Target, a PIN domain-containing protein from Clostridiaceae: MIAMNRYLIDSNIIIKLWERNEDNLSELIKENKIVILKDVLEEISIKEKRKYKGNYILSQRFCELLPVSIEIDKKDISGFYLIFDYETKDKKEKNKLSQVDLLNLYTCYINSELILVTEDKALFNISKSLLGDKRVWSIDNLISSLR

Starting design, a 94-residue minibinder: GLTLRQEFIAGVDADPDLMSGDPDDQFGLQMIIITKRMKELGITLSDQWELYLIFFIEYKKVRAAAGGLSPQQLKDKFAEVMELMDPLIRRVAR

Folding the sequences together gives this model.
């Protein structure tokens, strides 16, 4: 099988891609290069409800994300939390990570083909220490890879 | 009650310019009908995501072909999508 990197993106990256140029996100989706946790989509969905003729519906740009969403098997996540706590015991930044941040990190931890893309400084630094420097990118790295 | 196809057709009949007009309104009518039915049937959030995914895949197939369709043909294609969704939503609701 072709060894292609795929990118796990969080809600902040999605919002920034929408703000900068929606065509980049559309291209990433078409090329099957990005993956989004269902938990991240649930977080975004709150802000993507639109009032239409007296009712709330999900926006079309949100629905464009549905085909690249994944649900992960969390059966081993307790073991991951133990490893995470041990590896980060000296890192104060870990207290800045949300539950969804940890789910994104866990997903990359169990899926070696995934590169985590984030602009959250704490998640970026901690994820590099657990996953390795080459497996954590900024949004600029992601956009540059489209060329 | 009415099927999703019947609700869609009724909505289009009530707005004669819909199928020749803004694609966002065409999307919105279908989403309202689907969202309301899932809410009426008490479908879980997890199952709602799966149903939205299926709907959007089929919606996008029709949208991709829309440039070569008359408004009546577009109406017929979207009616087929709504017809497909009806048994899926009912199966999940059980």
């Amino acid at each position: 099988m072709i060894a292609m990197n795929r990118y796990l993106i969080d809600s902040n990256i999605i919002i920034k891609l929408w703000e900068r140029n929606e065509d980049n996100l559309s291209e990433l989706i078409k090329e099957n290069k990005i993956v989004i946790l269902k938990d991240v989509l649930e977080e975004i969905s709150i802000k993507e409800k639109r009032k239409y003729k007296g009712n709330y519906i999900l926006s079309q740009r949100f629905c464009e994300l549905l085909p690249v969403s994944i649900e992960i098997d969390k059966k081993d996540i307790s073991g991951f939390y133990l490893i995470f706590d041990y590896e980060t015991k000296d890192k104060k930044e870990k207290n800045k990570l949300s539950q969804v941040d940890l789910l994104n990190l866990y997903t990359c931890y169990i899926n070696s083909e995934l590169i985590l893309v984030t602009e959250d400084k704490a998640l970026f630094n901690i994820s590099k220490s657990l996953l390795g420097d080459k497996r954590v990118w900024s949004i600029d790295n992601l956009i540059s890879s489209l060329r | 009650g009415l099927t999703l196809r019947q609700e869609f057709i009724a909505g289009v009949d009530a707005d004669p310019d819909l199928m020749s007009g803004d694609p966002d309104d065409q999307f919105g009518l279908q989403m309202i009908i689907i969202t309301k039915r899932m809410k009426e049937l008490g479908i879980t959030l997890s199952d709602q995501w799966e149903l939205y995914l299926i709907f959007f895949i089929e919606y996008k197939k029709v949208r991709a072909a829309a440039g070569g369709l008359s408004p009546q043909q577009l109406k017929d294609k979207f009616a087929e999508v709504m017809e497909l969704m009806d048994p899926l939503i009912r199966r999940v609701a059980r």

The site combined target strands carrying Tyr52, Asn55, Ile57 and Leu58 with a helical surface, where nonpolar Phe62, Cys63 and Leu66 lay among Lys38, Glu42, Gln60 and Glu64. Binder helix 2 mainly faced the strands, and helix 3 the helical surface. All structures and outcomes here were computed predictions, untested by experiment. Replacements always refer to the binder, and each mutant was built on and compared with the working design, the best up to that point.

The first mutant, p.Met31Ile + p.Thr35Leu, altered helix 2, where Met31 had rested against target Ile57 and Leu58, and Thr35 had grazed target Tyr56 and Ile57. Predicted binding was greatly reduced. No reliable bound arrangement emerged, so contacts could not explain the loss, and neither replacement could be singled out.

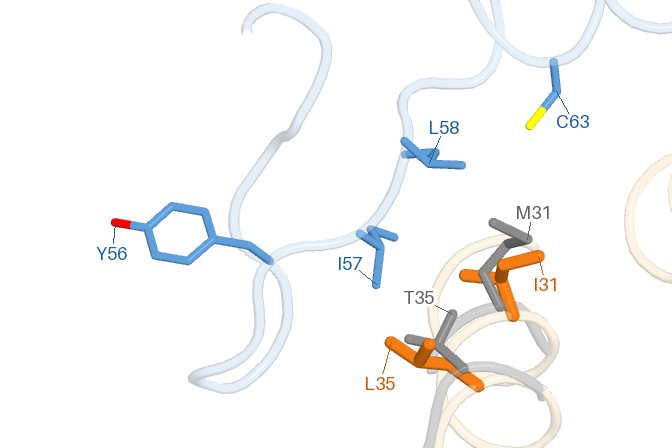
The site of p.Met31Ile + p.Thr35Leu, with old side chains gray, new ones orange, and target Tyr56, Ile57, Leu58 and Cys63 blue. Throughout, dashed lines are the polar contacts of just the one model drawn; a bond that most other predictions lack is treated as absent in the text.

In p.Phe27Leu, an aliphatic side chain replaced a helix 2 ring that had leaned on target Gln60. This was a far poorer predicted binder. Its placement on the target was uncertain, but the result suggested that hydrophobicity alone was insufficient here and that the ring's size or flatness mattered.

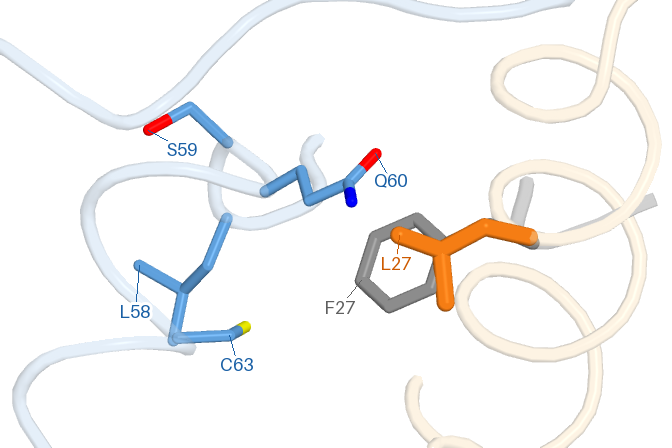
Replacement p.Phe27Leu beside target Leu58, Ser59, Gln60 and Cys63.

Next came p.Phe27Tyr + p.Ile32Thr + p.Arg94Gln. Phe27 had touched target Gln60, Ile32 had met target Tyr52 and Asn55, and terminal Arg94 had lacked a lasting contact. Predicted binding improved, and this became the working design. Tyr27 lay against target Ile57, Ser59 and Gln60 and hydrogen-bonded to the Leu58 backbone, while Thr32 retained only target Asn55. Binder Asp15 formed a salt bridge with target Lys53, and binder Asp24 engaged target Arg50 and Gln60, although Met31 lost target Leu58. Adding a hydroxyl while keeping the ring plausibly helped, but that effect was not isolated.

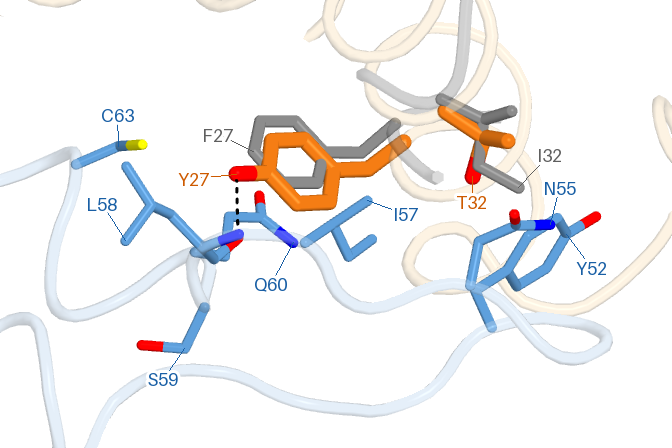
Replacements p.Phe27Tyr + p.Ile32Thr with target Tyr52, Asn55, Ile57, Leu58 and Gln60.

On helix 3, p.Glu50Asp + p.Tyr52Ile shortened an acid with no stable target partner and replaced binder Tyr52, which had contacted target Leu58. The pair was predicted to boost binding and was carried forward. Ile52 now met target Leu66, while Asp50 remained unpaired. A compact hydrophobic side chain may have suited this nonpolar patch better, though a contribution from Asp50 could not be excluded.

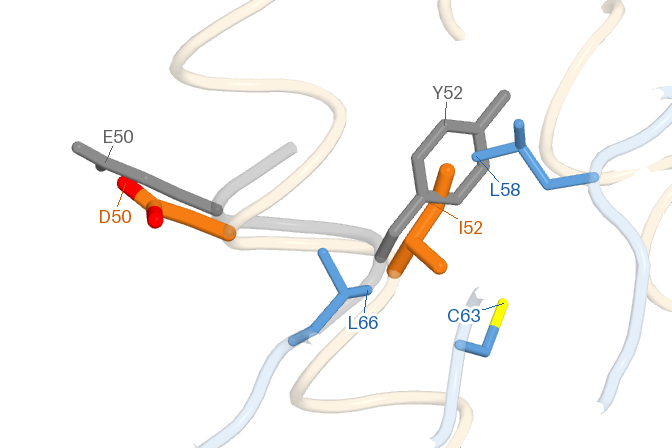
Replacements p.Glu50Asp + p.Tyr52Ile with target Leu58, Cys63 and Leu66.

The mutant p.Leu29Val + p.Phe56Ala trimmed two side chains: Leu29 on helix 2 had touched target Tyr52, and Phe56 on helix 3 had spanned target Gln60, Cys63 and Glu64. Predicted binding fell sharply. Val29 kept its partner, but Ala56 reached only target Cys63, and binder Asp24 lost its links to target Arg50 and Gln60. Removal of the broad ring was the likelier cause.

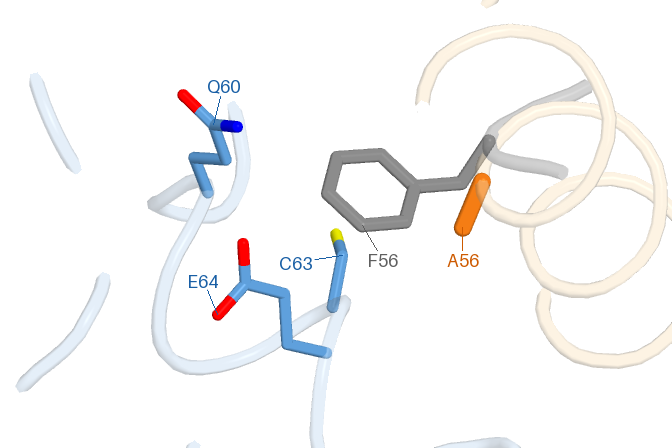
Replacement p.Phe56Ala facing target Gln60, Cys63 and Glu64.

With p.Trp49Leu, helix 3 exchanged a large ring that had contacted target Lys38, Leu41, Glu42, Ser45, Phe62 and Leu66. The result was a better predicted binder and the new working design. Leu49 kept target Glu42, Phe62 and Leu66. Nearby, binder Leu45 reached target Glu42, while binder Ser46 and Asp50 engaged target Lys38 through a backbone hydrogen bond and a salt bridge, respectively. The smaller residue probably let this part of the helix settle against the target, outweighing the loss of the bridge from binder Asp24 to target Arg50.

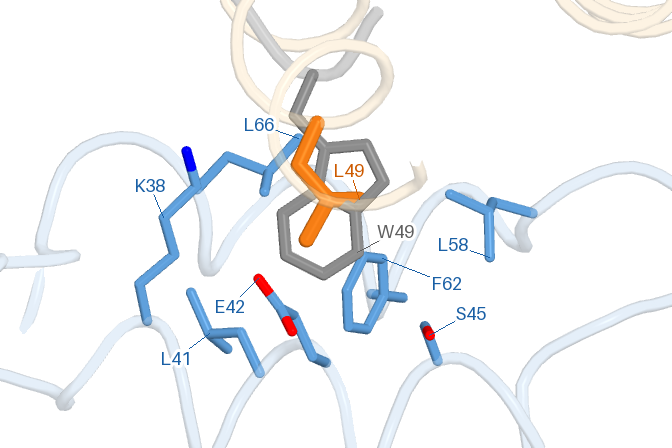
Replacement p.Trp49Leu among target Lys38, Glu42, Phe62 and Leu66.

The single replacement p.Met31Trp enlarged a residue that had been resting on target Ile57. It was predicted to diminish binding severely. Trp31 touched target Ile57, Leu58 and Cys63, and binder Leu49 gained target Leu41, so lost contacts were not the explanation. The rigid indole perhaps fitted badly where a slender methionine could adapt.

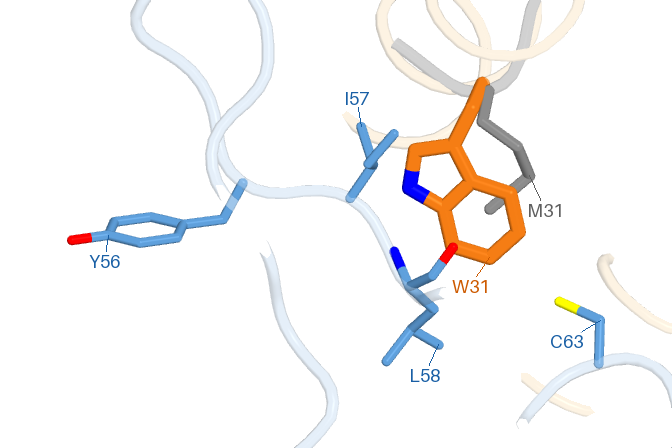
Replacement p.Met31Trp near target Tyr56, Ile57, Leu58 and Cys63.

Tryptophan was also tried in p.Leu29Trp, where the leucine had lain against target Tyr52. Predicted binding was essentially unchanged, and Leu29 stayed. Trp29 only brushed that tyrosine, while binder Asp25 gained a hydrogen bond to it. The extra bulk apparently found little surface to cover.

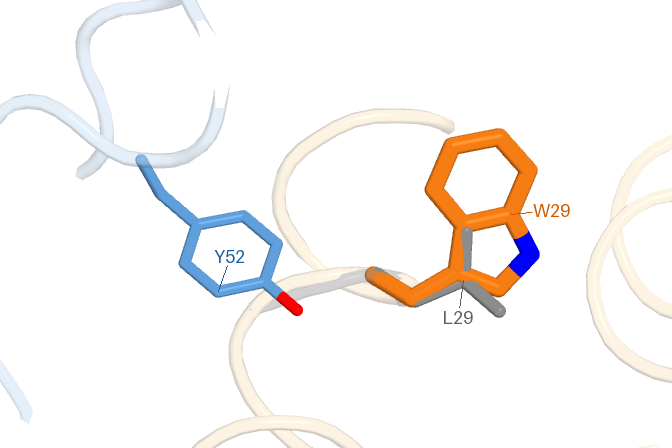
Replacement p.Leu29Trp next to target Tyr52.

In p.Met31Gln + p.Ile52Arg, polar side chains replaced those touching target Ile57 and Leu66, respectively. A much poorer predicted binder resulted. Gln31 kept target Ile57 and hydrogen-bonded to the Leu58 backbone, and Arg52 shifted to target Leu58, but binder Asp15, Asp24 and Asp25 each lost contacts. Burying polar groups against nonpolar surface probably cost more than the new bond returned, though either replacement could have been responsible.

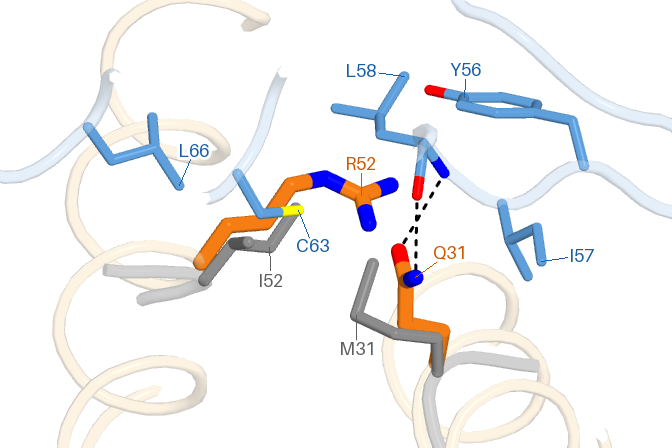
Replacements p.Met31Gln + p.Ile52Arg with target Ile57, Leu58 and Leu66.

The combination p.Gly28Glu + p.Lys39Glu + p.Ile54Asp added negative charge. Gly28 had skimmed target Tyr52 and Ile57, while the other two had made no persistent contact. Predicted binding stayed about level, and the mutant was not retained. Glu28 lay more fully against both target residues and binder Lys36 reached target Asn55, but binder Asp15 and Asp25 lost their holds on target Lys53 and Tyr52. Gains and losses may have cancelled.

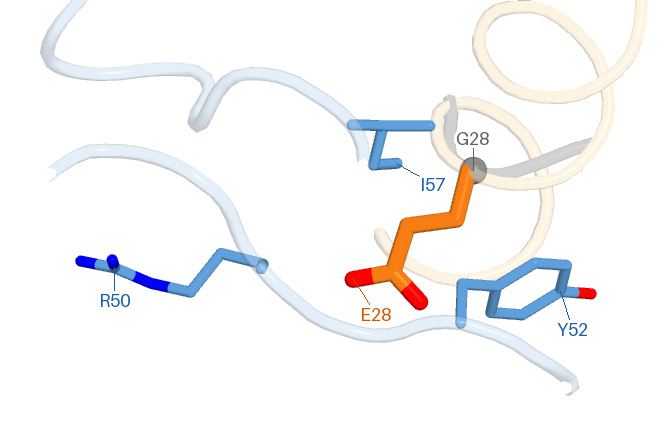
Replacement p.Gly28Glu alongside target Arg50, Tyr52 and Ile57.

Of the residues changed in p.Ile9Val + p.Thr32Ser + p.Lys77Glu, only Thr32 had consistently touched the target, at Asn55; the others sat on helices 1 and 4. There was no appreciable change in predicted binding, so the working design stood. Ser32 held the same contact, suggesting that the threonine methyl was dispensable. Binder Asp24 regained its bridge to target Arg50 without evident net benefit.

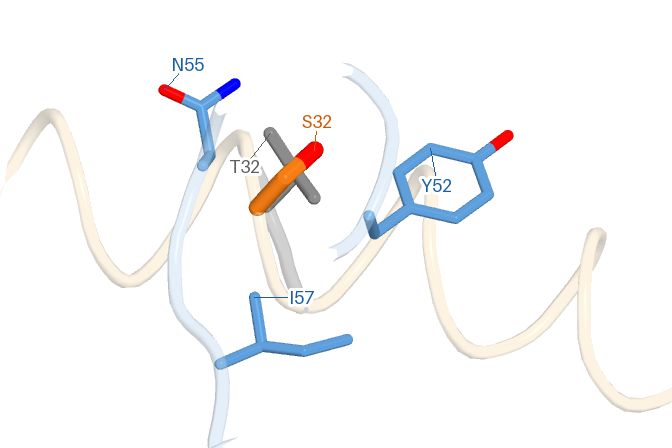
Replacement p.Thr32Ser with target Tyr52, Asn55 and Ile57.

Two rings were exchanged in p.Tyr27Thr + p.Phe56Lys. Tyr27 had engaged target Ile57, Gln60 and the Leu58 backbone, and Phe56 had covered target Gln60, Cys63 and Glu64. Predicted binding was strongly reduced. Thr27 merely grazed target Arg50 and Gln60, Lys56 kept only target Cys63, and the salt bridge from binder Lys60 to target Glu64 disappeared. Both replacements probably hurt by stripping aromatic packing from around target Gln60.

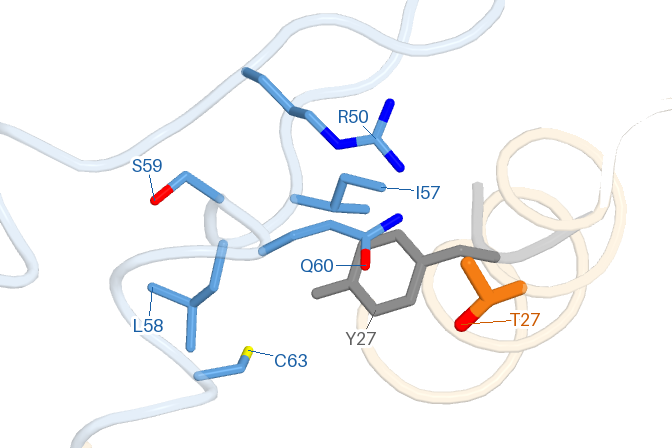
Replacement p.Tyr27Thr near target Arg50, Ile57, Leu58 and Gln60.

For p.Thr32Ala + p.Phe55Trp + p.Tyr59Trp, Thr32 had contacted target Asn55, while on helix 3 Phe55 had lacked a regular partner and Tyr59 had just reached target Gln60. The mutant was a comparable predicted binder and was not kept. Ala32 touched target Tyr52, and neither tryptophan held a target contact. Binder Tyr27 and Thr35 gained hydrogen bonds to the target backbone and Met31 regained target Leu58, but the bridge to target Lys53 was lost. The larger rings were presumably tolerated because they lay outside the main interface.

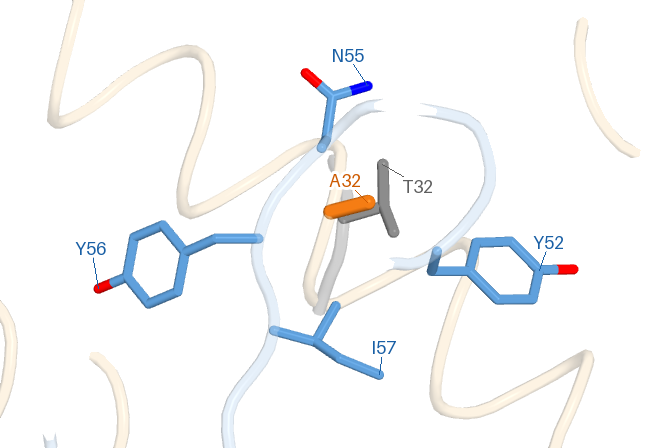
Replacement p.Thr32Ala beside target Tyr52, Asn55, Tyr56 and Ile57.

The mutant p.Asp24Tyr + p.Thr32Phe + p.Phe56Ser changed, in order, a hydrogen-bond partner of target Gln60, a neighbor of target Asn55, and the ring over target Gln60, Cys63 and Glu64. Together these were predicted to diminish binding greatly. Phe32 met target Tyr52 and Asn55, but Tyr24 made only glancing contacts and Ser56 scarcely reached target Cys63. Salt bridges to target Lys53 and Glu64 also vanished. New rings on helix 2 seemingly could not compensate for losing Phe56, and may have carried costs of their own.

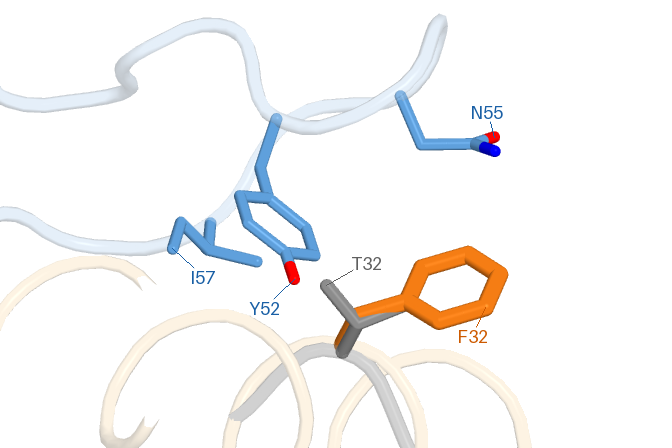
Replacement p.Thr32Phe facing target Tyr52, Asn55 and Ile57.

In p.Met31Arg + p.Leu45Ile, the original residues had rested on target Ile57 and Glu42, respectively. Predicted binding dropped steeply. Both new residues kept those partners, but binder Asp24, Asp25 and Tyr27 lost contacts with target Gln60, Tyr52 and Ile57. A charge beside nonpolar surface may have unsettled helix 2, although the effect of Ile45 was not separated.

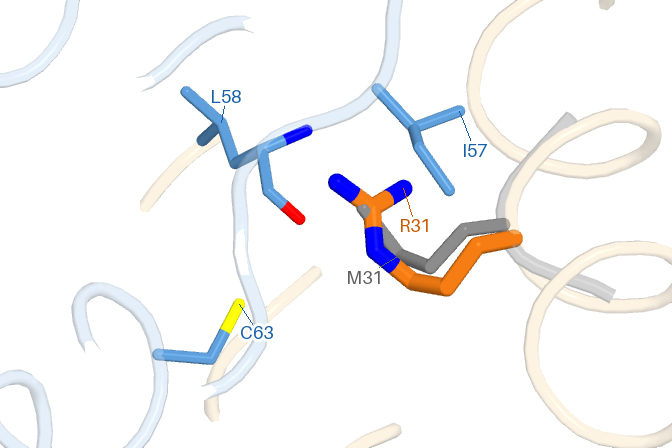
Replacement p.Met31Arg with target Ile57, Leu58 and Cys63.

The best design overall was a far better predicted binder than the start and had a confidently modelled interface. It carried p.Phe27Tyr + p.Ile32Thr + p.Trp49Leu + p.Glu50Asp + p.Tyr52Ile + p.Arg94Gln.

Final sequence: GLTLRQEFIAGVDADPDLMSGDPDDQYGLQMTIITKRMKELGITLSDQLDLILIFFIEYKKVRAAAGGLSPQQLKDKFAEVMELMDPLIRRVAQ

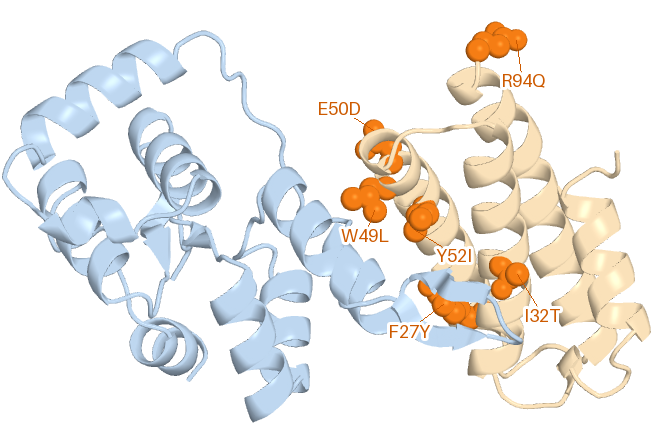
The whole final complex, with the target pale blue, the binder pale orange, and side chains that differ from the start as orange spheres.

The predictions favored an interface built around binder positions 27, 31 and 56. Position 27 suited an aromatic ring, with tyrosine able to bond to the target Leu58 backbone. Position 31 did best with flexible, nonpolar methionine against target Ile57, and position 56 with phenylalanine across target Gln60, Cys63 and Glu64, although it was never changed alone. Near target Leu66, moderate aliphatic side chains were preferred: leucine at 49 and, less certainly, isoleucine at 52. Binder Asp50 and Lys60 flanked this packing with salt bridges to target Lys38 and Glu64, while position 29 tolerated tryptophan and position 32 accepted several small residues. The predictions argued against removing the rings at 27 or 56, putting bulky or polar residues at 31, and assuming that a side chain touching more of the target would fit it better.